A protein surface crowded with charged side chains is already well served by water. A binder must displace that water, compensate the polar groups it buries, and fit whatever nonpolar surface lies between them. That is the problem posed by this site on an HxlR family transcriptional regulator from Clostridiaceae, where acidic, basic and hydrophobic residues mingle across helices, strands and a loop. The binder is a nanobody, numbered sequentially like the target and not by an antibody scheme. All structures and changes in binding come from a prediction model, and none is measured in the laboratory.

Target sequence: MYKIGDEQSMDNNKFKCPIESLSNILGKKWVFNIIWFLREDKKRFSEIQKYLEGCSRKVLSQQLDLLIENNIVINEKQEINNNLESYYYLSSNGLELLDIIERMIVWGEANLKCK

Starting nanobody: QVQLQESGGGLVQPGGSLRLSCAASGFTFGNFAMSWVRQAPGEGREWVSDINQDGSSTFYADSVKGRFTIARDNVKNTLYLLMDSLKSDDTAVYYCARKHRSDRGDESAYYHWGQGTQVTVSS

Co-folded model of the target and the binder:
């Protein structure tokens, strides 16, 4: 009997990817907002935190680490006046995802109530 | 599909004027900063001008400041570059592009490019 919701043996459950992988990334709080804000320019950590009113430093660090681990965001360090400054920006994969998110925002504007 | 289509290039004499247009489709134009970038024969791409999402902030390379004006019409989804007092050094292919980094003038600062329109300034 064919298993419903599973692929055979070597595909066991771990590969309802990409849906599960997308959910584990895009379903995290602030992740959409971070990607959206990074469409404007590279940003420092403090600039992202300020944009995300109410996002703790710990949570922002976790979400940025998640996005970096998945090759959506890049952390770049620049030396300016003997200070090492850290910036975040979208990778090429992140920019492709941004196009998808932009379409989601358009749909949301048309179909969801925003308060 | 994001599409950017430039037009309005051509041959013009020194001191002349041109208006370039870039028609945008496949995305919400007003949500994105835009740039003009040019490439002369045998040269790398050179940043020309930036405009923010609502058109309230504009920026220019020193080589074009005072001669070029960037503008956008978010109702018509069109970016413009008004070029006055053209010089032979302005001869290039002009591209419009969606900008995502302000600190770079190379291809890595932009995502989604037009095909370009040729501007030739010669007597």
């Amino acid at each position: 009997m064919y298993k419903i919701g599973d692929e055979q043996s070597m595909d066991n459950n771990k590969f309802k990817c990409p849906i599960e992988s997308l959910s584990n990334i895009l379903g995290k709080k602030w992740v959409f907002n971070i990607i959206w804000f990074l469409r404007e320019d590279k940003k420092r950590f403090s600039e992202i935190q300020k944009y995300l009113e109410g996002c703790s430093r710990k949570v922002l660090s976790q979400q940025l680490d998640l996005l970096i681990e998945n090759n959506i965001v890049i952390n770049e360090k620049q030396e300016i006046n003997n200070n090492l400054e850290s910036y975040y920006y979208l990778s090429s994969n992140g920019l492709e995802l941004l196009d998808i998110i932009e379409r989601m925002i358009v749909w949301g504007e048309a179909n969801l109530k925003c308060k | 599909q994001v599409q950017l289509q430039e037009s309005g290039g051509g041959l013009v004499q020194p001191g002349g004027s041109l208006r370039l247009s870039c028609a945008a489709s496949g995305f919400t134009f007003g949500n994105f900063a835009m740039s003009w970038v040019r490439q002369a024969p045998g040269e790398g791409r050179e940043w020309v001008s930036d405009i923010n999402q609502d058109g309230s902030s504009t920026f220019y390379a020193d080589s074009v400041k005072g001669r070029f004006t960037i503008a956008r019409d978010n109702v018509k989804n069109t970016l413009y570059l008004l070029m006055d007092s053209l010089k032979s050094d302005d001869t290039a292919v002009y591209y419009c592009a969606r900008k995502h980094r302000s600190d770079r003038g190379d291809e890595s600062a932009y995502y989604h490019w037009g095909q370009g329109t040729q501007v030739t300034v010669s007597s």

Each mutant is made from the best design so far, called the template, and is compared with it. The starting nanobody is the first template.

The mutation T28Y, in CDR1, comes out behind in the prediction. T28 hydrogen-bonds to the target's helical E102 through both its backbone and its side chain. Tyrosine keeps the backbone bond but only rests against the glutamate, presumably because its hydroxyl lies too far out to replace that of threonine. A new salt bridge from binder R98 to E102 does not make up the difference, and T28 stays.

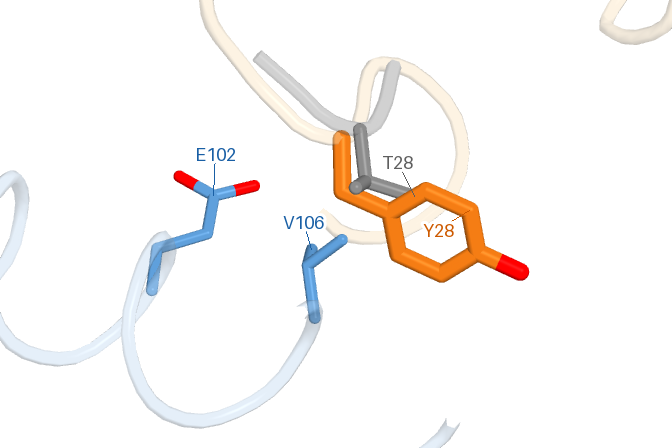
T28Y beside target E102 and V106, with the old side chain in gray, the new one in orange and target residues in blue. These views use one predicted model apiece and draw its polar contacts as dashes; the text counts only contacts that most of the models share.

R98A, at the base of CDR3, ranks far lower. In the template, R98 forms a salt bridge with D99 on a target helix. Alanine has neither the charge nor the reach to do so, and the model can no longer place the nanobody with confidence. This suggests that the ion pair helps locate the whole binder, and the arginine is retained.

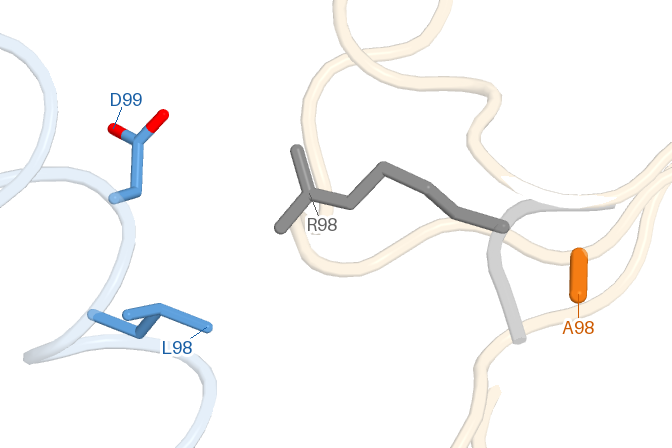
R98A shown with target L98 and D99.

With R101L, further along CDR3, the nanobody is much less likely to bind, by the model. R101 pairs with target E76 and lies against target Y89 and K42, despite sharing the lysine's positive charge. Leucine would remove that repulsion, but it also gives up the salt bridge and some length, and no reliable binding arrangement emerges. Either loss could be responsible. The template is unchanged.

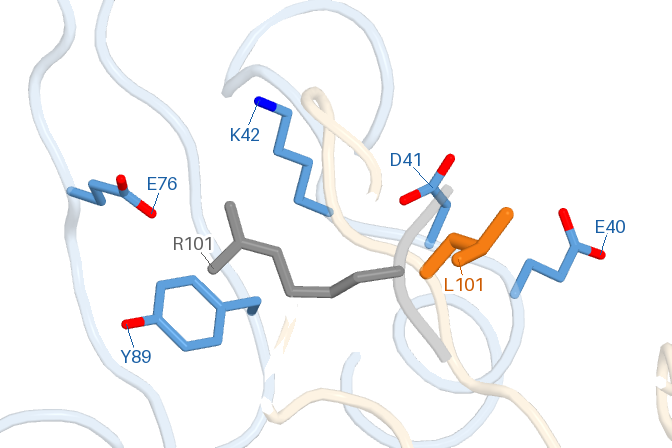
R101L laid onto the template's pose, among target E40, D41, K42, E76 and Y89.

The CDR1 mutant N31Q ranks level with the template. N31 rests on target W36 while its backbone hydrogen-bonds to target R39. Glutamine, one methylene longer, preserves both contacts and adds a side-chain bond to R39, while binder D103 comes close to the like-charged target E76. An added hydrogen bond may be worth little when it merely replaces one to water. The mutation is not carried forward.

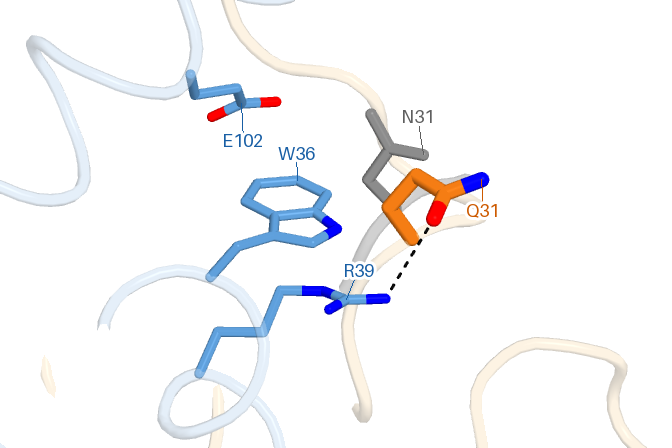
N31Q next to target W36, R39 and E102.

At the same position, N31F improves the modelled interface. Phenylalanine maintains the contact with target W36 and the backbone bond to R39, and it also reaches target E102. A plausible reading is that a nonpolar group makes a better neighbour for the tryptophan than an amide, which is costly to strip of water. This mutant becomes the template.

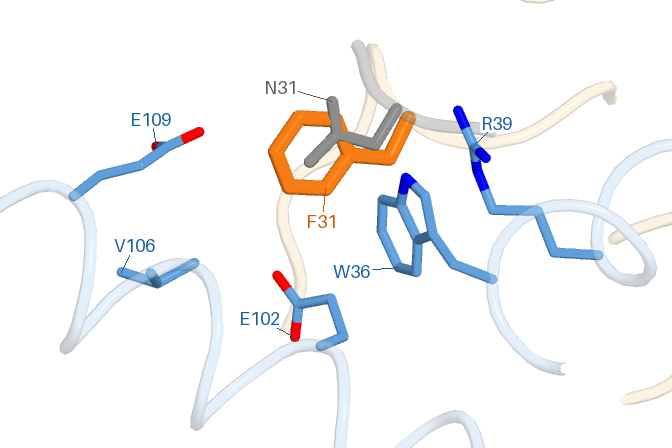
N31F with target W36, R39, E102, V106 and E109.

G26S, at the start of CDR1, leaves the ranking essentially where it was. Neither glycine nor serine makes a lasting contact with the target, and the loop appears to accommodate a small side chain without consequence. The template keeps G26.

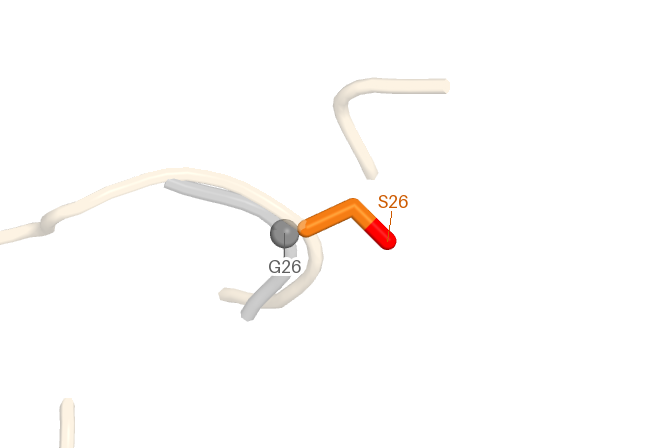
G26S, with no target residue near enough to be drawn.

The mutation Y111T, late in CDR3, comes out about even in the prediction. Tyrosine lies across target L95 and E96, whereas threonine reaches only L95. Other contacts shift as well. Binder H100 now touches target L90 and bonds to its backbone, binder R101 leaves target E76 and K42 for D41, and binder F32 loses contact with target R39. These changes may cancel, and the aromatic ring seems dispensable. With no gain, Y111 remains.

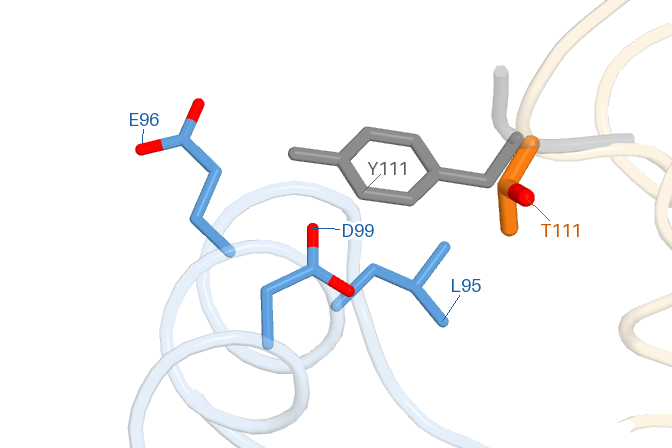
Y111T against target L95, E96 and D99.

Under R98N the modelled interface deteriorates sharply. Asparagine can donate hydrogen bonds, but it is short and neutral and cannot reproduce the salt bridge to target D99. As with alanine, the model finds no convincing placement for the binder. Polarity alone therefore seems insufficient here, and the template keeps its long, positively charged side chain.

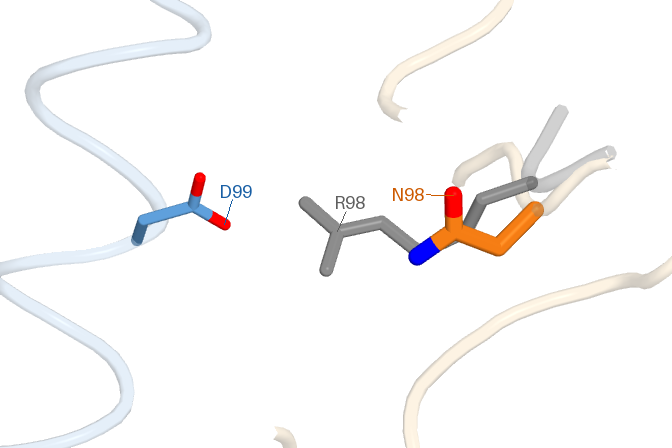
R98N superimposed on the template's pose, near target D99.

F32T, in CDR1, falls far behind in the prediction. The phenylalanine ring sits among target R39, L98 and E102, while threonine only grazes E102. Binder T28 also loses both hydrogen bonds to E102, and binder F31 loses its backbone bond to R39. New contacts, from F31 to target I105 and V106 and from binder R98 to E102, do not compensate. The ring probably seats CDR1 so that its neighbours can form their bonds, using the hydrocarbon stems of charged residues as a packing surface. F32 is kept.

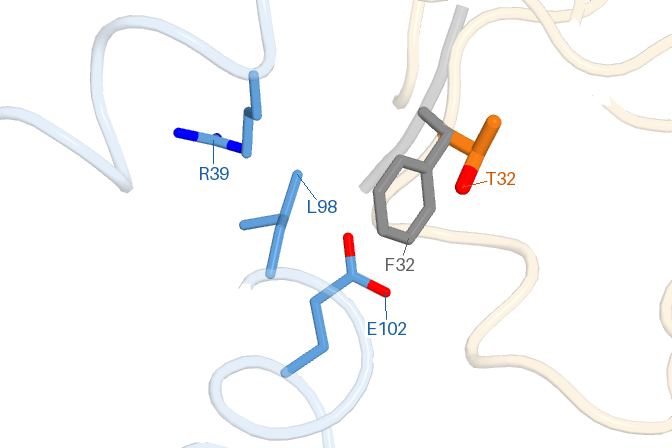
F32T among target R39, L98 and E102.

T28Y, now made on the template carrying F31, ranks lower. The backbone bond to target E102 survives and the side-chain bond is lost. This time the tyrosine leans on target V106, binder F31 loses its contact with E102, and binder R98 again gains a salt bridge to that glutamate. The same result on two templates supports the inference that a short hydroxyl-bearing side chain suits E102 better than added bulk. T28 stays.

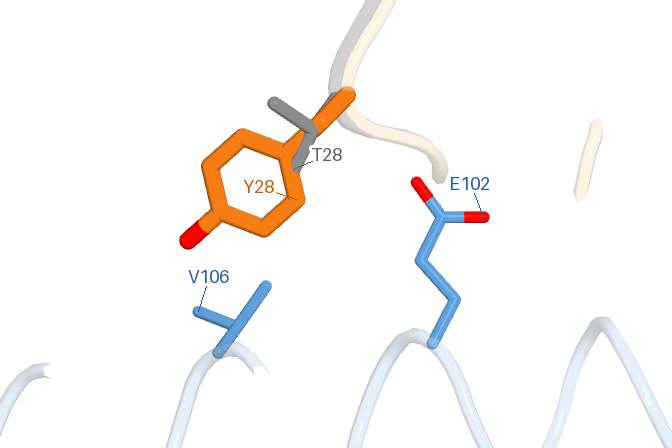
T28Y on the F31 template, with target E102 and V106.

The neighbouring mutant F27Y is about as likely to bind as the template, by the model. Both rings make only glancing contact with target E102, and the added hydroxyl finds no steady partner on the target. The mutation is set aside.

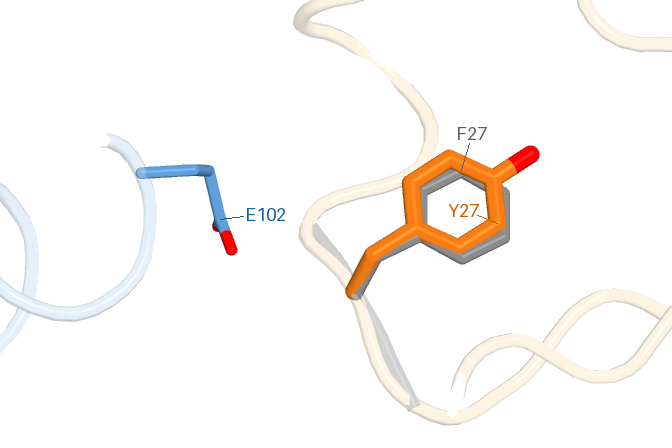
F27Y shown with target E102.

Q53K, in CDR2, comes out ahead in the prediction. Glutamine hardly reaches E40 in the target's loop, but lysine lies against it and forms a salt bridge. Binder H100 also gains a hydrogen bond to the backbone of target R39. The new positive charge sits near that same arginine, yet the gains apparently outweigh the repulsion, perhaps because a flexible lysine can direct its tip toward the acid. K53 joins F31 in the template.

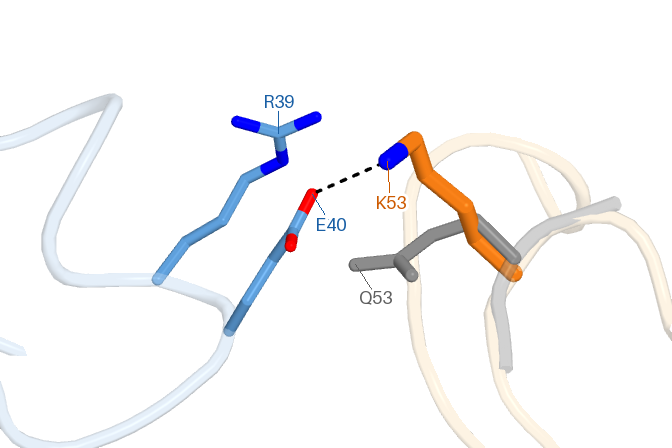
Q53K beside target R39 and E40.

With S102F, in CDR3, the modelled interface deteriorates. Serine hydrogen-bonds to target D41 through both backbone and hydroxyl. Phenylalanine keeps the backbone bond but presents a ring to the aspartate, a poor exchange for a hydrogen-bond donor. Binder R101 also draws away from target E76 and K42, and binder K53 no longer fits closely against target E40, so the bulk may disturb its surroundings. The serine is retained.

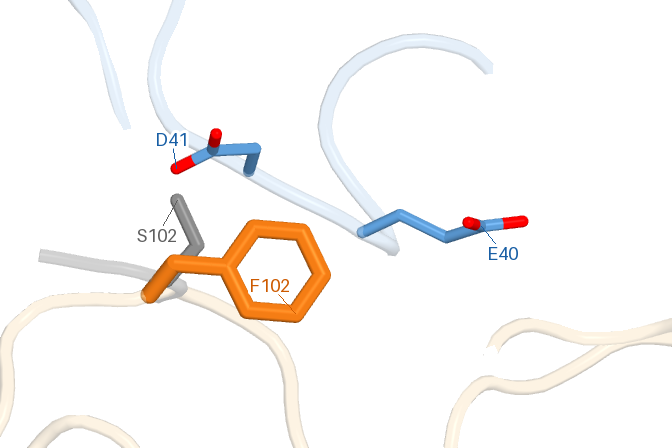
S102F next to target E40 and D41.

The CDR3 mutant R104F is less likely to bind, by the model. Arginine forms a salt bridge with E76 on a target strand, whereas phenylalanine scarcely meets that residue. The bond from binder H100 to the backbone of target R39 also disappears. These losses probably outweigh the relief of binder R101 moving away from the like-charged target K42, and R104 remains.

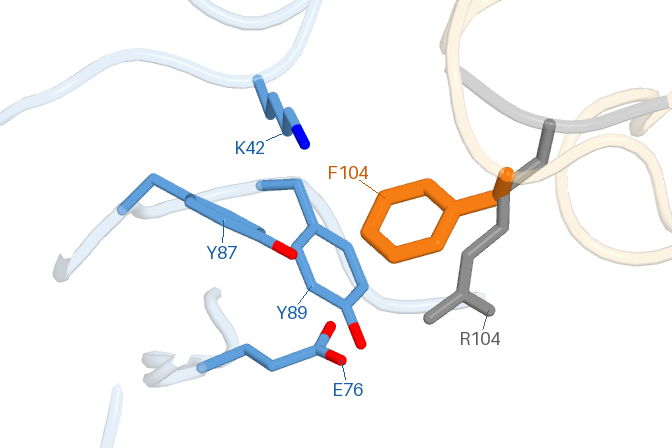
R104F with target K42, E76, Y87 and Y89.

F31T, back in CDR1, ranks higher than the template. Threonine gives up the ring's contact with target E102 but still rests on W36 and keeps the backbone bond to R39. Binder F32 now reaches W36 too, and binder H100 settles against R39. Binder R101 loses both its salt bridge to target E76 and its proximity to target K42.

An aromatic ring is evidently not required at position 31. Both phenylalanine and threonine may offer W36 a better nonpolar contact than the amides do, with the smaller residue leaving more room for F32. That reading is tentative, since threonine is tested only with K53 present and the amides only without it. T31 enters the template.

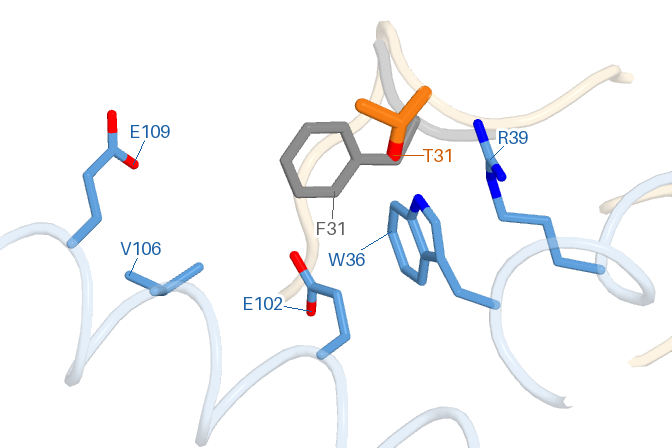
F31T among target W36, R39, E102, V106 and E109.

H112D, at the end of CDR3, comes out far behind in the prediction. Histidine lies against target D99 and hydrogen-bonds to it, while the aspartate mutant yields no trustworthy model of the complex. The likely cause is that a hydrogen-bond partner has been replaced by a carboxylate facing another carboxylate, the very one that binder R98 engages. H112 is kept.

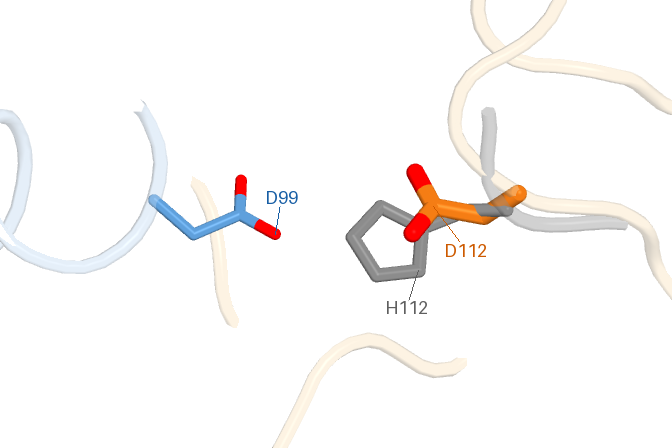
H112D laid onto the template's pose, beside target D99.

The mutation S108G, within CDR3, ranks much lower. Serine has no persistent contact with the target, glycine only brushes target L95, and the one loss elsewhere is the packing of binder H100 against target R39. These contacts do not explain so large a drop. Glycine may loosen the loop, but that is conjecture. The template keeps S108.

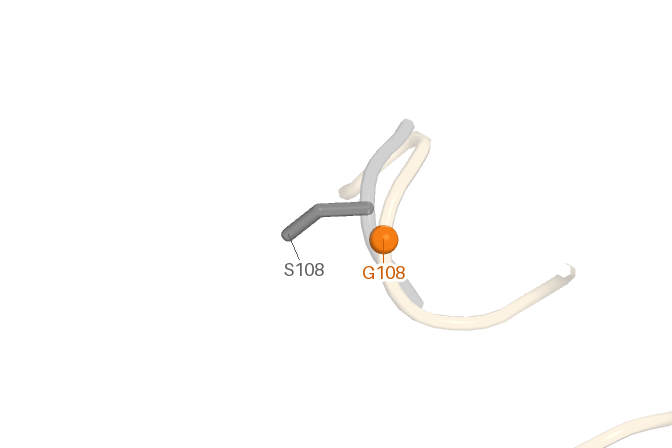
S108G, with no target residue close enough to appear.

The best design overall is the F31T mutant, which differs from the start by N31T and Q53K. It ranks far above the starting nanobody, and its interface is predicted with confidence.

Final nanobody: QVQLQESGGGLVQPGGSLRLSCAASGFTFGTFAMSWVRQAPGEGREWVSDINKDGSSTFYADSVKGRFTIARDNVKNTLYLLMDSLKSDDTAVYYCARKHRSDRGDESAYYHWGQGTQVTVSS

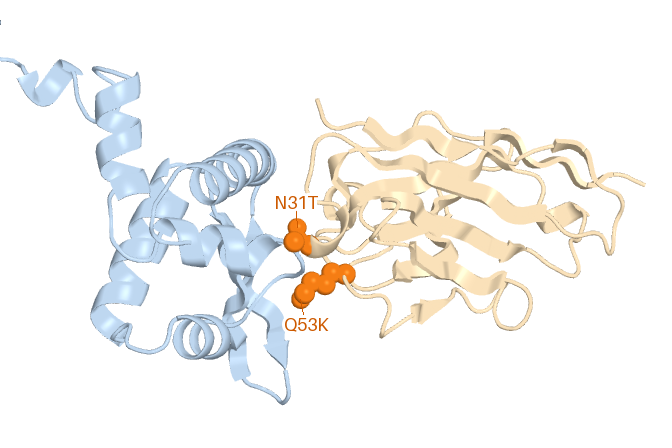
The whole final complex, with the target in pale blue, the binder in pale orange and the side chains that differ from the start as orange spheres.

The predictions favor a binder that gives the target's acidic groups charged or hydrogen-bonding partners. Target D99 calls for a long cation at binder position 98 and a hydrogen-bonding residue such as histidine at 112. Target E102 and D41 suit the short hydroxyl side chains of binder T28 and S102, each backed by a main-chain bond, and target E40 suits a lysine at 53. Arginine is preferred to the hydrophobic residues tried at 101 and 104, although neither holds a salt bridge to target E76 in the final model, where binder R101 rests on target Y89.

Around target W36 and R39, the predictions favor an aromatic ring at binder position 32 with a compact threonine beside it at 31. Positions 26, 27 and 111 tolerate the substitutions tried without benefiting from them. The changes to avoid, by the model, are shortening and neutralizing R98, setting an acid opposite target D99, replacing the hydroxyl side chains at 28 or 102 with rings, shrinking F32, and putting glycine at 108, a position that matters despite having no steady contact with the target.